# Designing an antibody against a Bacteroidota/Chlorobiota cytoplasmic protein

The binder, an antibody Fv, covers two helices, the short turn between them and the N-terminus of its target, a cytoplasmic protein from the Bacteroidota/Chlorobiota group. This surface mixes hydrophobic and acidic side chains. All structures and binding outcomes here are computed, not measured.

Target: MDKQILIDLVTKRMPFGKYKGKLLCDIPEHYLVWMHGQGFPEGKLGMWLHTLYEIRLNGLEDILRELRRNY

Starting design: VH: EVQLVQSGAEVKKPGSSVKVSCKASGGTSDGYFYSWVRQAPGQGLEWMGGILPPIDMKNYAQKFQGRVTITADESTSTAYMELSSLRSEDTAVYYCARIGLDPGGDLIWGQGTLVTVSS VL: NFMLTQPHSVSESPGKTVTISCTRSSGSIGSYFVYWYQQRPGSAPTTVIYRTTERASGVPDRFSGSIDSSSNSASLTISGLKTEDEADYYCQSNDRSLSVIVFGGGTKLTVL

The two are predicted to dock like this:
């Protein structure tokens, strides 16, 4: 996984929906779980959201905290 | 198909240090979370710590804090674990494992490295 | 800050079904992925179940993973038991706030 993908999670914002304008890393976990059940969007946004889902359910939120401090 | 290949078995004296390597081969030099896990003879699996190389994020189990150092070299796709102040109780098989954080990423294990601390 | 508790051993006859439990002491079992590993004597662990319910590549359909929120536990179920299934089985999960991996104590499966 490219470091830039991880940086994108703490710098890019949700382009639509209930959490439009929120940083991807600030989207609530329950919403990510719901999206996983429905299917993530295609393209880069879907890849970002799926990666965020994997990070959270593996208990690795410290990745996001560390990146947010530096970017 | 990615494989984790670890360095060979070592015999060490009490008070010395050991450094075990774990090379990811057969794939790209992607950043993944690497864990180090040990297993003493007849015992269960014990997590020691881990590293996410792209951001140099390291976490250590409290039991090993101060004795374990985990590093990585992204250019060679290799993670390292160094355990210092060895005691006979540190005799174990040391494993590396890798968790992919991308969609569809899997968890794979290295073959293990036996470290024997003779007293 | 949590423990995963497994039975020390289970046994069952060939062709039957066994279930190995993995109970989480604090926090919800459903909040983080549960992984299951198989380990034969003298061998490295291999992944059987990842992401709580997904079989790893090459793992037979008779292996399945599940969770039960009411008992706060995960289960590995092996149906149609074969003698080659005899091994140690470990569950694993995570602590959200520390990026800490916790293993269960392991379960020795005997197929008689």
């Amino acid at each position: 996984m490219d470091k830039q993908i991880l940086i994108d999670l703490v710098t890019k914002r949700m382009p639509f929906g209930k959490y439009k304008g929120k940083l991807l890393c600030d989207i609530p976990e329950h919403y990510l779980v719901w999206m996983h059940g429905q299917g993530f969007p295609e393209g880069k946004l879907g890849m970002w959201l799926h990666t965020l889902y994997e990070i959270r359910l593996n208990g690795l939120e410290d990745i996001l905290r560390e990146l947010r401090r530096n970017y | 198909e990615v494989q984790l290949v670890q360095s060979g078995a070592e015999v060490k004296k009490p008070g010395s240090s050991v450094k075990v390597s774990c090379k990811a081969s057969g794939g790209t030099s992607d950043g993944y979370f690497y864990s180090w896990v040990r297993q003493a003879p007849g015992q269960g699996l014990e997590w020691m710590g881990g590293i996410l190389p792209p951001i140099d994020m390291k976490n250590y189990a409290q039991k090993f804090q101060g004795r374990v150092t985990i590093t990585a070299d992204e250019s060679t796709s290799t993670a390292y674990m160094e355990l210092s102040s060895l005691r006979s109780e540190d005799t174990a098989v040391y494993y590396c494992a890798r968790i992919g954080l991308d969609p569809g990423g899997d968890l794979i294990w290295g073959q293990g490295t036996l470290v024997t601390v003779s007293s | 800050n949590f423990m995963l508790t497994q039975p020390h051993s289970v046994s069952e006859s060939p062709g039957k079904t066994v279930t190995i439990s993995c109970t989480r002491s604090s926090g919800s079992i459903g909040s983080y992925f549960v992984y299951w590993y198989q380990q034969r004597p003298g061998s490295a662990p291999t992944t059987v179940i990842y992401r709580t319910t997904e079989r790893a590549s090459g793992v037979p359909d008779r292996f399945s993973g599940s969770i039960d929120s009411s008992s706060n536990s995960a289960s590995l179920t092996i149906s149609g038991l074969k003698t080659e299934d005899e091994a140690d089985y470990y569950c694993q999960s995570n602590d959200r706030s520390l990026s800490v991996i916790v293993f269960g104590g392991g379960t020795k499966l005997t197929v008689l």

Binder residues are marked HC (heavy chain) or LC (light chain) and numbered sequentially along each chain; unmarked residues are the target's. Each step mutates the template, the best design so far, and is compared with it.

## Step 1

Problem: LC Tyr32 rests against Leu57 and Gly59, while LC Phe33 covers Tyr53, Glu54, Leu57 and Asn58. Is LC Tyr32Ile + LC Phe33Asn likely to harm binding?

Solution: Yes, likely very harmful. No reliable pose emerges. Losing the broad aromatic contact of LC Phe33 is a plausible cause, though neither mutation is isolated.

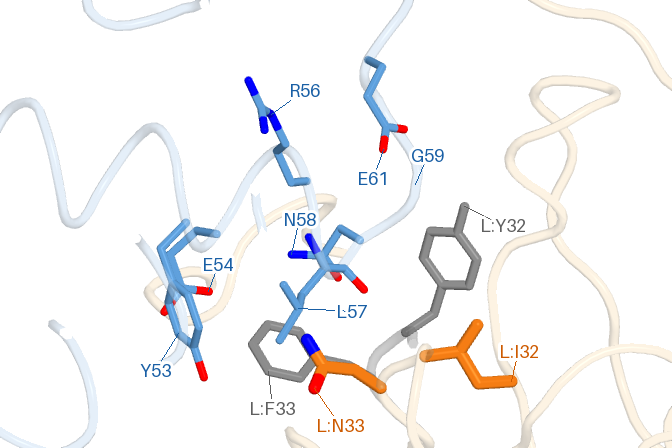
LC Tyr32Ile + LC Phe33Asn, overlaid on the template's pose near Tyr53, Leu57 and Gly59, with old side chains gray, new ones orange and target residues blue. In every panel, a dashed line is a polar contact in that particular model; a bond that most other predictions lack is treated as absent in the text.

## Step 2

Problem: LC Arg51 forms a salt bridge with Glu54; HC Asp102 grazes Met1 and Glu54, and LC Leu98 grazes Asp62. Does HC Asp102Ser + LC Arg51Phe + LC Leu98Tyr make the binder stickier?

Solution: No, it is predicted to be far less sticky. Its placement is uncertain, but phenylalanine cannot keep the salt bridge, which may contribute.

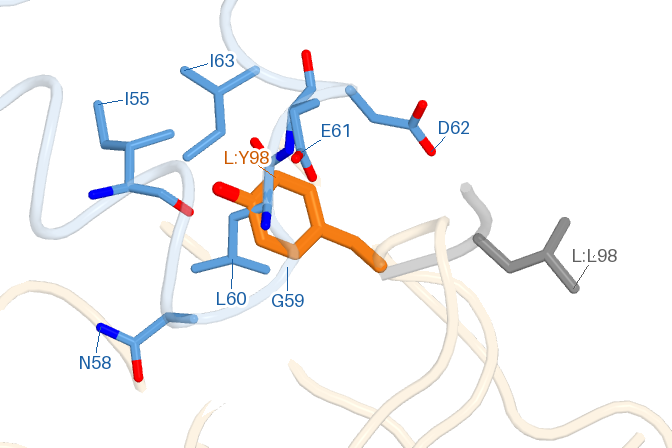
LC Leu98Tyr, overlaid on the template's pose near Leu60, Glu61 and Asp62.

## Step 3

Problem: LC Tyr32 lies against Leu57 and Gly59; HC Tyr32 only brushes Met1, and LC Asp95 brushes Gly59. Will the HC Tyr32Ile + LC Tyr32Phe + LC Asp95Tyr variant bind worse?

Solution: Yes, worse, by prediction. Without a trustworthy pose, contacts cannot explain why.

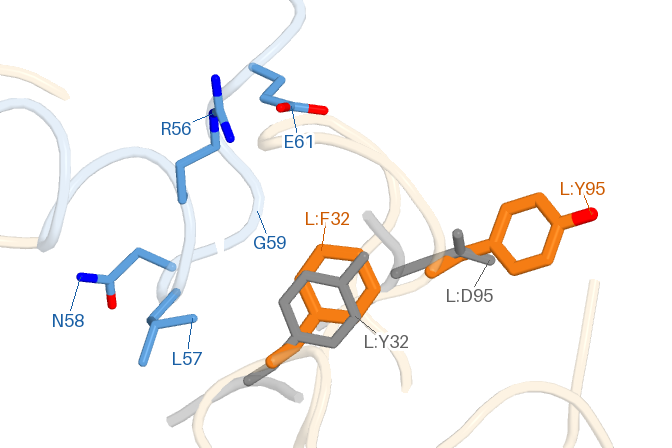
LC Tyr32Phe + LC Asp95Tyr beside Leu57, Asn58 and Gly59.

## Step 4

Problem: Does LC Tyr32Gln alone, replacing the ring against Leu57 and Gly59, leave binding intact?

Solution: Yes, predicted binding is essentially untouched, and the template stays. The glutamine hydrogen-bonds to the Gly59 backbone, and LC Arg96 gains a salt bridge with Glu29, while some packing elsewhere is lost. This ring seems dispensable.

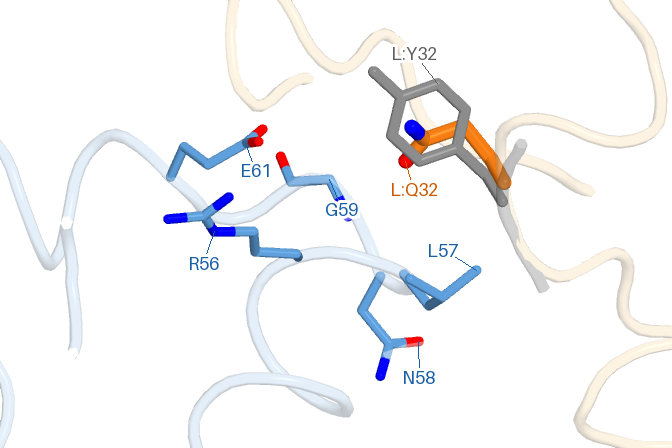
LC Tyr32Gln beside Leu57 and Gly59.

## Step 5

Problem: The neighbouring rings of LC Tyr32 and LC Phe33 both contact Leu57. What happens to binding with LC Tyr32Ala + LC Phe33Leu?

Solution: It likely goes down, and the pose is uncertain. Since the first ring is replaceable, suspicion falls on LC Phe33, whose flat face leucine may imitate poorly.

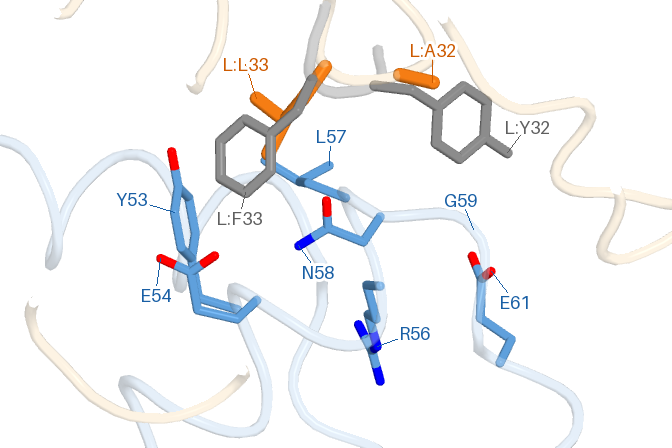
LC Tyr32Ala + LC Phe33Leu near Tyr53, Glu54 and Leu57.

## Step 6

Problem: HC Gly31 shares a backbone hydrogen bond with Met1, and LC Ser31 skims Glu29 and Leu57. LC Ser99 bonds to the Gly59 backbone and touches Leu60. Is HC Gly31Val + LC Ser31Tyr + LC Ser99Thr likely to be harmful?

Solution: No, likely neutral; the template stays. The valine meets Ile5 and Leu6 instead of Met1, the tyrosine remains peripheral, and the threonine holds no lasting contact. Gains and losses may cancel.

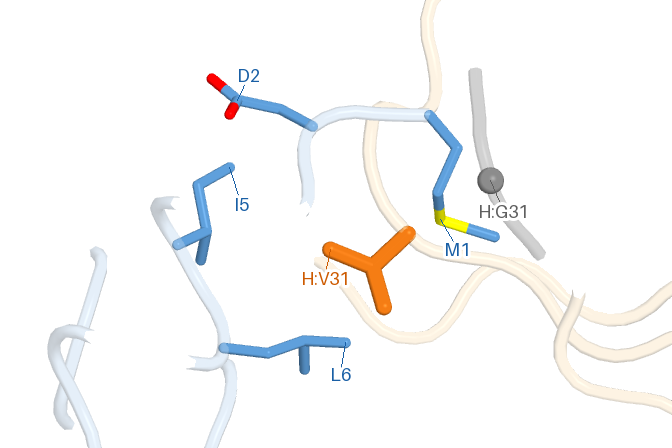
HC Gly31Val near Met1, Ile5 and Leu6, with the template overlaid on the new pose.

## Step 7

Problem: HC Asp102 sits just within reach of Met1 and Glu54. Does HC Asp102Gly make the binder stickier?

Solution: Yes, stickier as modelled, and this becomes the template. The glycine only skims His50, Thr51 and Glu54, but LC Arg96 gains a salt bridge with Glu29 and LC Ser99 a hydrogen bond to Asp62. Removing a negative charge near Glu54 probably relieves repulsion.

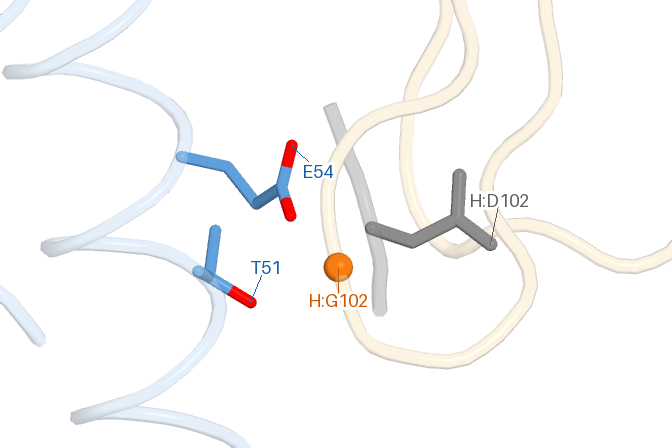
HC Asp102Gly beside Thr51 and Glu54.

## Step 8

Problem: LC Arg96 now forms salt bridges with Glu29 and Glu61. Is the LC Arg96Tyr variant going to bind worse?

Solution: Yes, it is expected to. Tyrosine lies against Glu61 and hydrogen-bonds to it, but the salt bridges vanish. This acidic patch appears to prefer a positive partner.

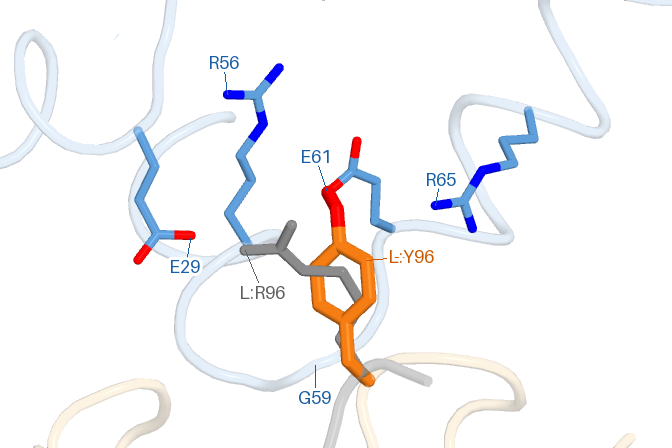
LC Arg96Tyr near Glu29, Arg56 and Glu61.

## Step 9

Problem: HC Met57 contacts Asp62 and Ile63, and LC Tyr32 contacts Leu57 and Gly59. Does HC Met57Trp + LC Tyr32Ser leave binding intact?

Solution: Yes, and it greatly improves predicted binding; both mutations enter the template. Tryptophan spans Leu60, Asp62, Ile63 and Glu66. The serine scarcely reaches Leu57, while LC Arg96 and LC Ser99 gain hydrogen bonds to the target backbone. Broader helix coverage and more room at the turn may both help.

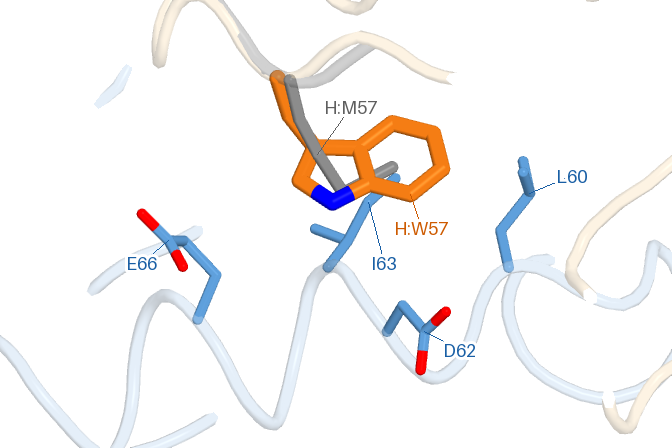
HC Met57Trp against Leu60, Asp62, Ile63 and Glu66.

## Step 10

Problem: HC Phe33 leans on Leu60, while HC Asp30 grazes Met1 and HC Ile99 grazes Asn58. What happens to binding with HC Asp30Gly + HC Phe33Tyr + HC Ile99Leu?

Solution: It likely goes up, and all three join the template. The glycine makes a backbone hydrogen bond with Met1, the tyrosine keeps Leu60, and the leucine settles against Asn58. HC Gly102 and LC Asn94 also gain hydrogen bonds, suggesting a closer fit that cannot be credited to one mutation.

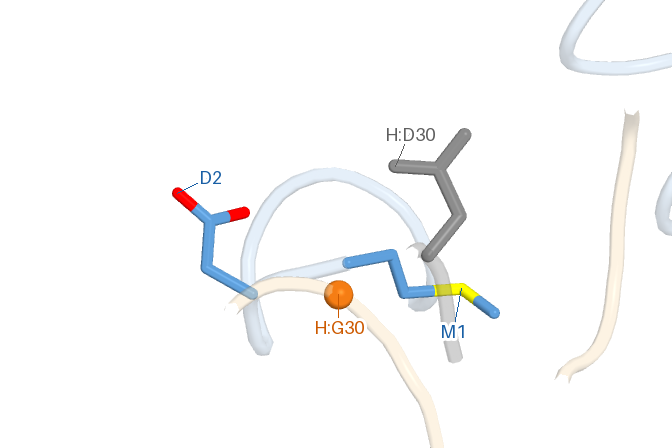
HC Asp30Gly beside Met1 and Asp2.

## Step 11

Problem: LC Phe33 covers Tyr53, Glu54, Leu57 and Asn58; LC Arg96 engages Glu29, Glu61 and Arg56. Is LC Phe33His + LC Arg96Leu likely to be harmful?

Solution: Yes, likely severely so. Histidine keeps Tyr53 and Leu57 and hydrogen-bonds to Glu54, but loses Asn58. Leucine merely rests on Gly59. The missing salt bridges and reduced ring packing may both matter.

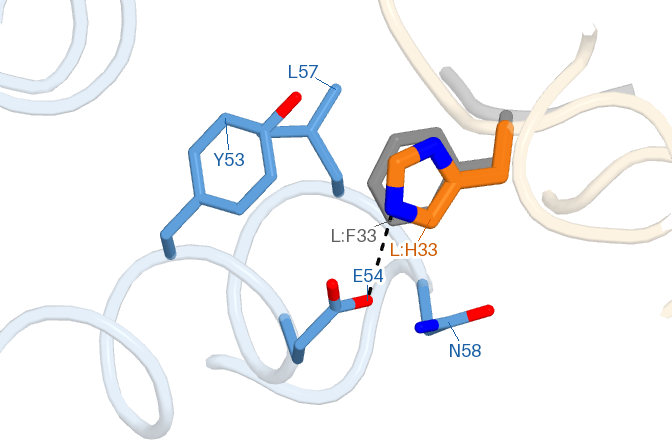
LC Phe33His among Tyr53, Glu54, Leu57 and Asn58.

## Step 12

Problem: Hydrogen bonds link HC Gly30 to Met1, HC Gly102 to Glu54, and LC Tyr35 to Asn58. Does HC Gly30Ser + HC Gly102Asn + LC Tyr35Ile make the binder stickier?

Solution: No, about equally sticky by prediction, so the template stays. The asparagine and isoleucine lose those bonds, while the serine adds bonding to Met1. New packing, including HC Leu101 against Ile55, may compensate.

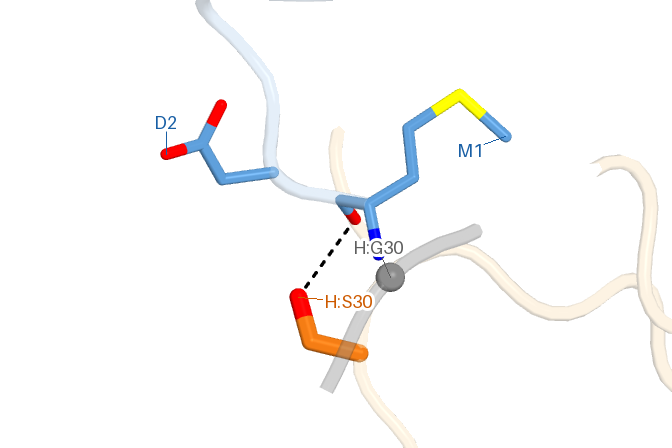
HC Gly30Ser near Met1 and Asp2, with the template overlaid on the new pose.

## Step 13

Problem: HC Tyr33 contacts Leu60, and the HC Gly102 backbone bonds to Glu54. Will the HC Tyr33Asn + HC Gly102Leu variant bind worse?

Solution: Yes, far worse as computed. The asparagine lets go of Leu60, and the leucine trades the Glu54 bond for contact with Met1 and Ile55. Neighbouring loop contacts shift too. Lost hydrophobic cover, added bulk or both could be responsible.

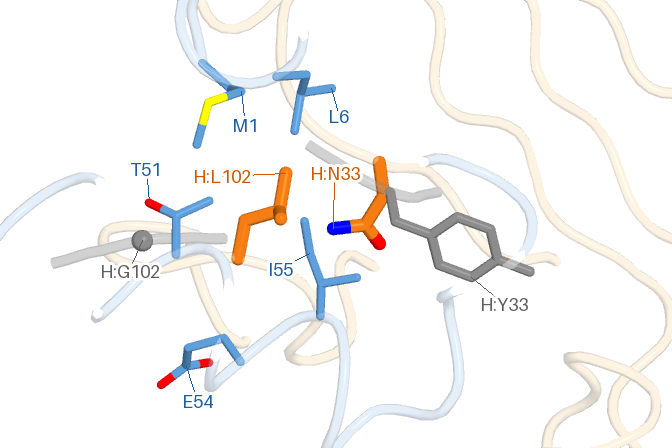
HC Tyr33Asn + HC Gly102Leu with Met1, Glu54 and Ile55, the template overlaid on the new pose.

## Step 14

Problem: HC Tyr33 rests on Leu60, and LC Ser31 brushes Leu57. Does HC Tyr33Leu + LC Ser31Gly leave binding intact?

Solution: Yes, modelled binding is essentially unchanged; the template stays. The leucine still meets Leu60 and the glycine remains marginal, suggesting that hydrophobic contact here needs no ring.

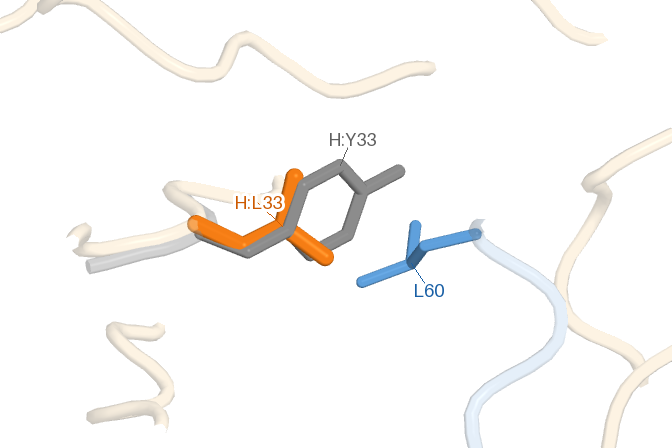
HC Tyr33Leu against Leu60.

## Step 15

Problem: HC Gly100 makes only glancing contact with Glu54. What happens to binding with HC Gly100His?

Solution: It likely stays put, and the template is kept. Histidine hardly reaches Glu54 either. The backbone bonds from HC Gly30 and HC Gly102 disappear, so they seem nonessential.

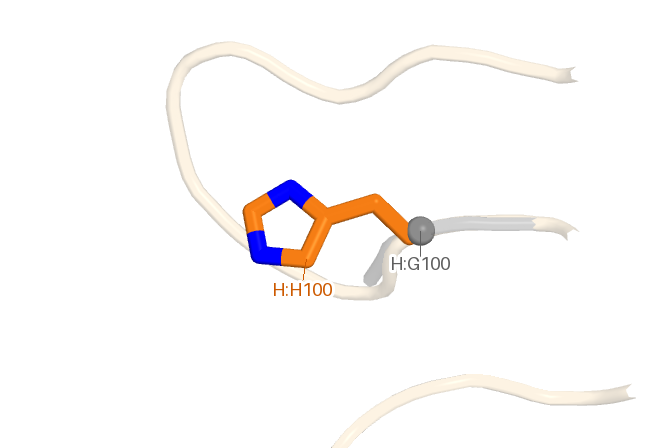
HC Gly100His, with no target residue close enough to draw.

## What the predictions favor

The best design comes from step 10 and is predicted to bind far better than the start. It carries HC Asp30Gly + HC Phe33Tyr + HC Met57Trp + HC Ile99Leu + HC Asp102Gly + LC Tyr32Ser.

Final design: VH: EVQLVQSGAEVKKPGSSVKVSCKASGGTSGGYYYSWVRQAPGQGLEWMGGILPPIDWKNYAQKFQGRVTITADESTSTAYMELSSLRSEDTAVYYCARLGLGPGGDLIWGQGTLVTVSS VL: NFMLTQPHSVSESPGKTVTISCTRSSGSIGSSFVYWYQQRPGSAPTTVIYRTTERASGVPDRFSGSIDSSSNSASLTISGLKTEDEADYYCQSNDRSLSVIVFGGGTKLTVL

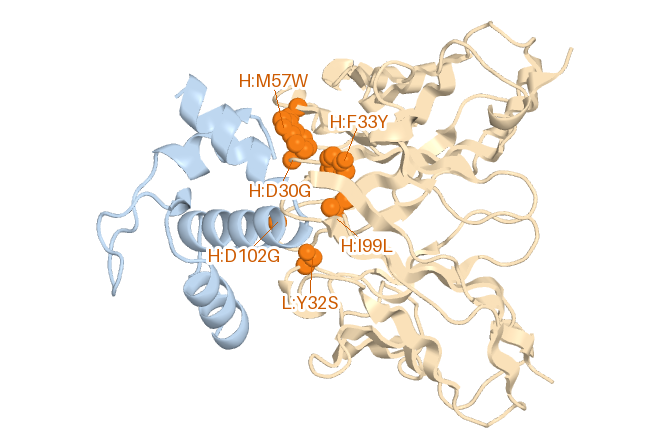
The final complex, with the target pale blue, the binder pale orange and side chains that differ from the start as orange spheres.

The predictions favor hydrophobic cover on both helices: phenylalanine at LC 33 over Tyr53 and Leu57, tryptophan at HC 57 over Leu60 and Ile63, and a ring or leucine at HC 33 against Leu60. These preferences are inferred from combined mutations.

They also favor complementing the target's acids, with arginine at LC 96 for Glu29 and Glu61, probably arginine at LC 51 for Glu54, and a small, uncharged residue at HC 102. LC 32 accepts serine or glutamine, and LC 31 and HC 100 appear tolerant.

They disfavor removing those arginines, replacing LC Phe33 or placing aspartate at HC 102. Pairing a bulky HC 102 with a small polar HC 33 also looks costly.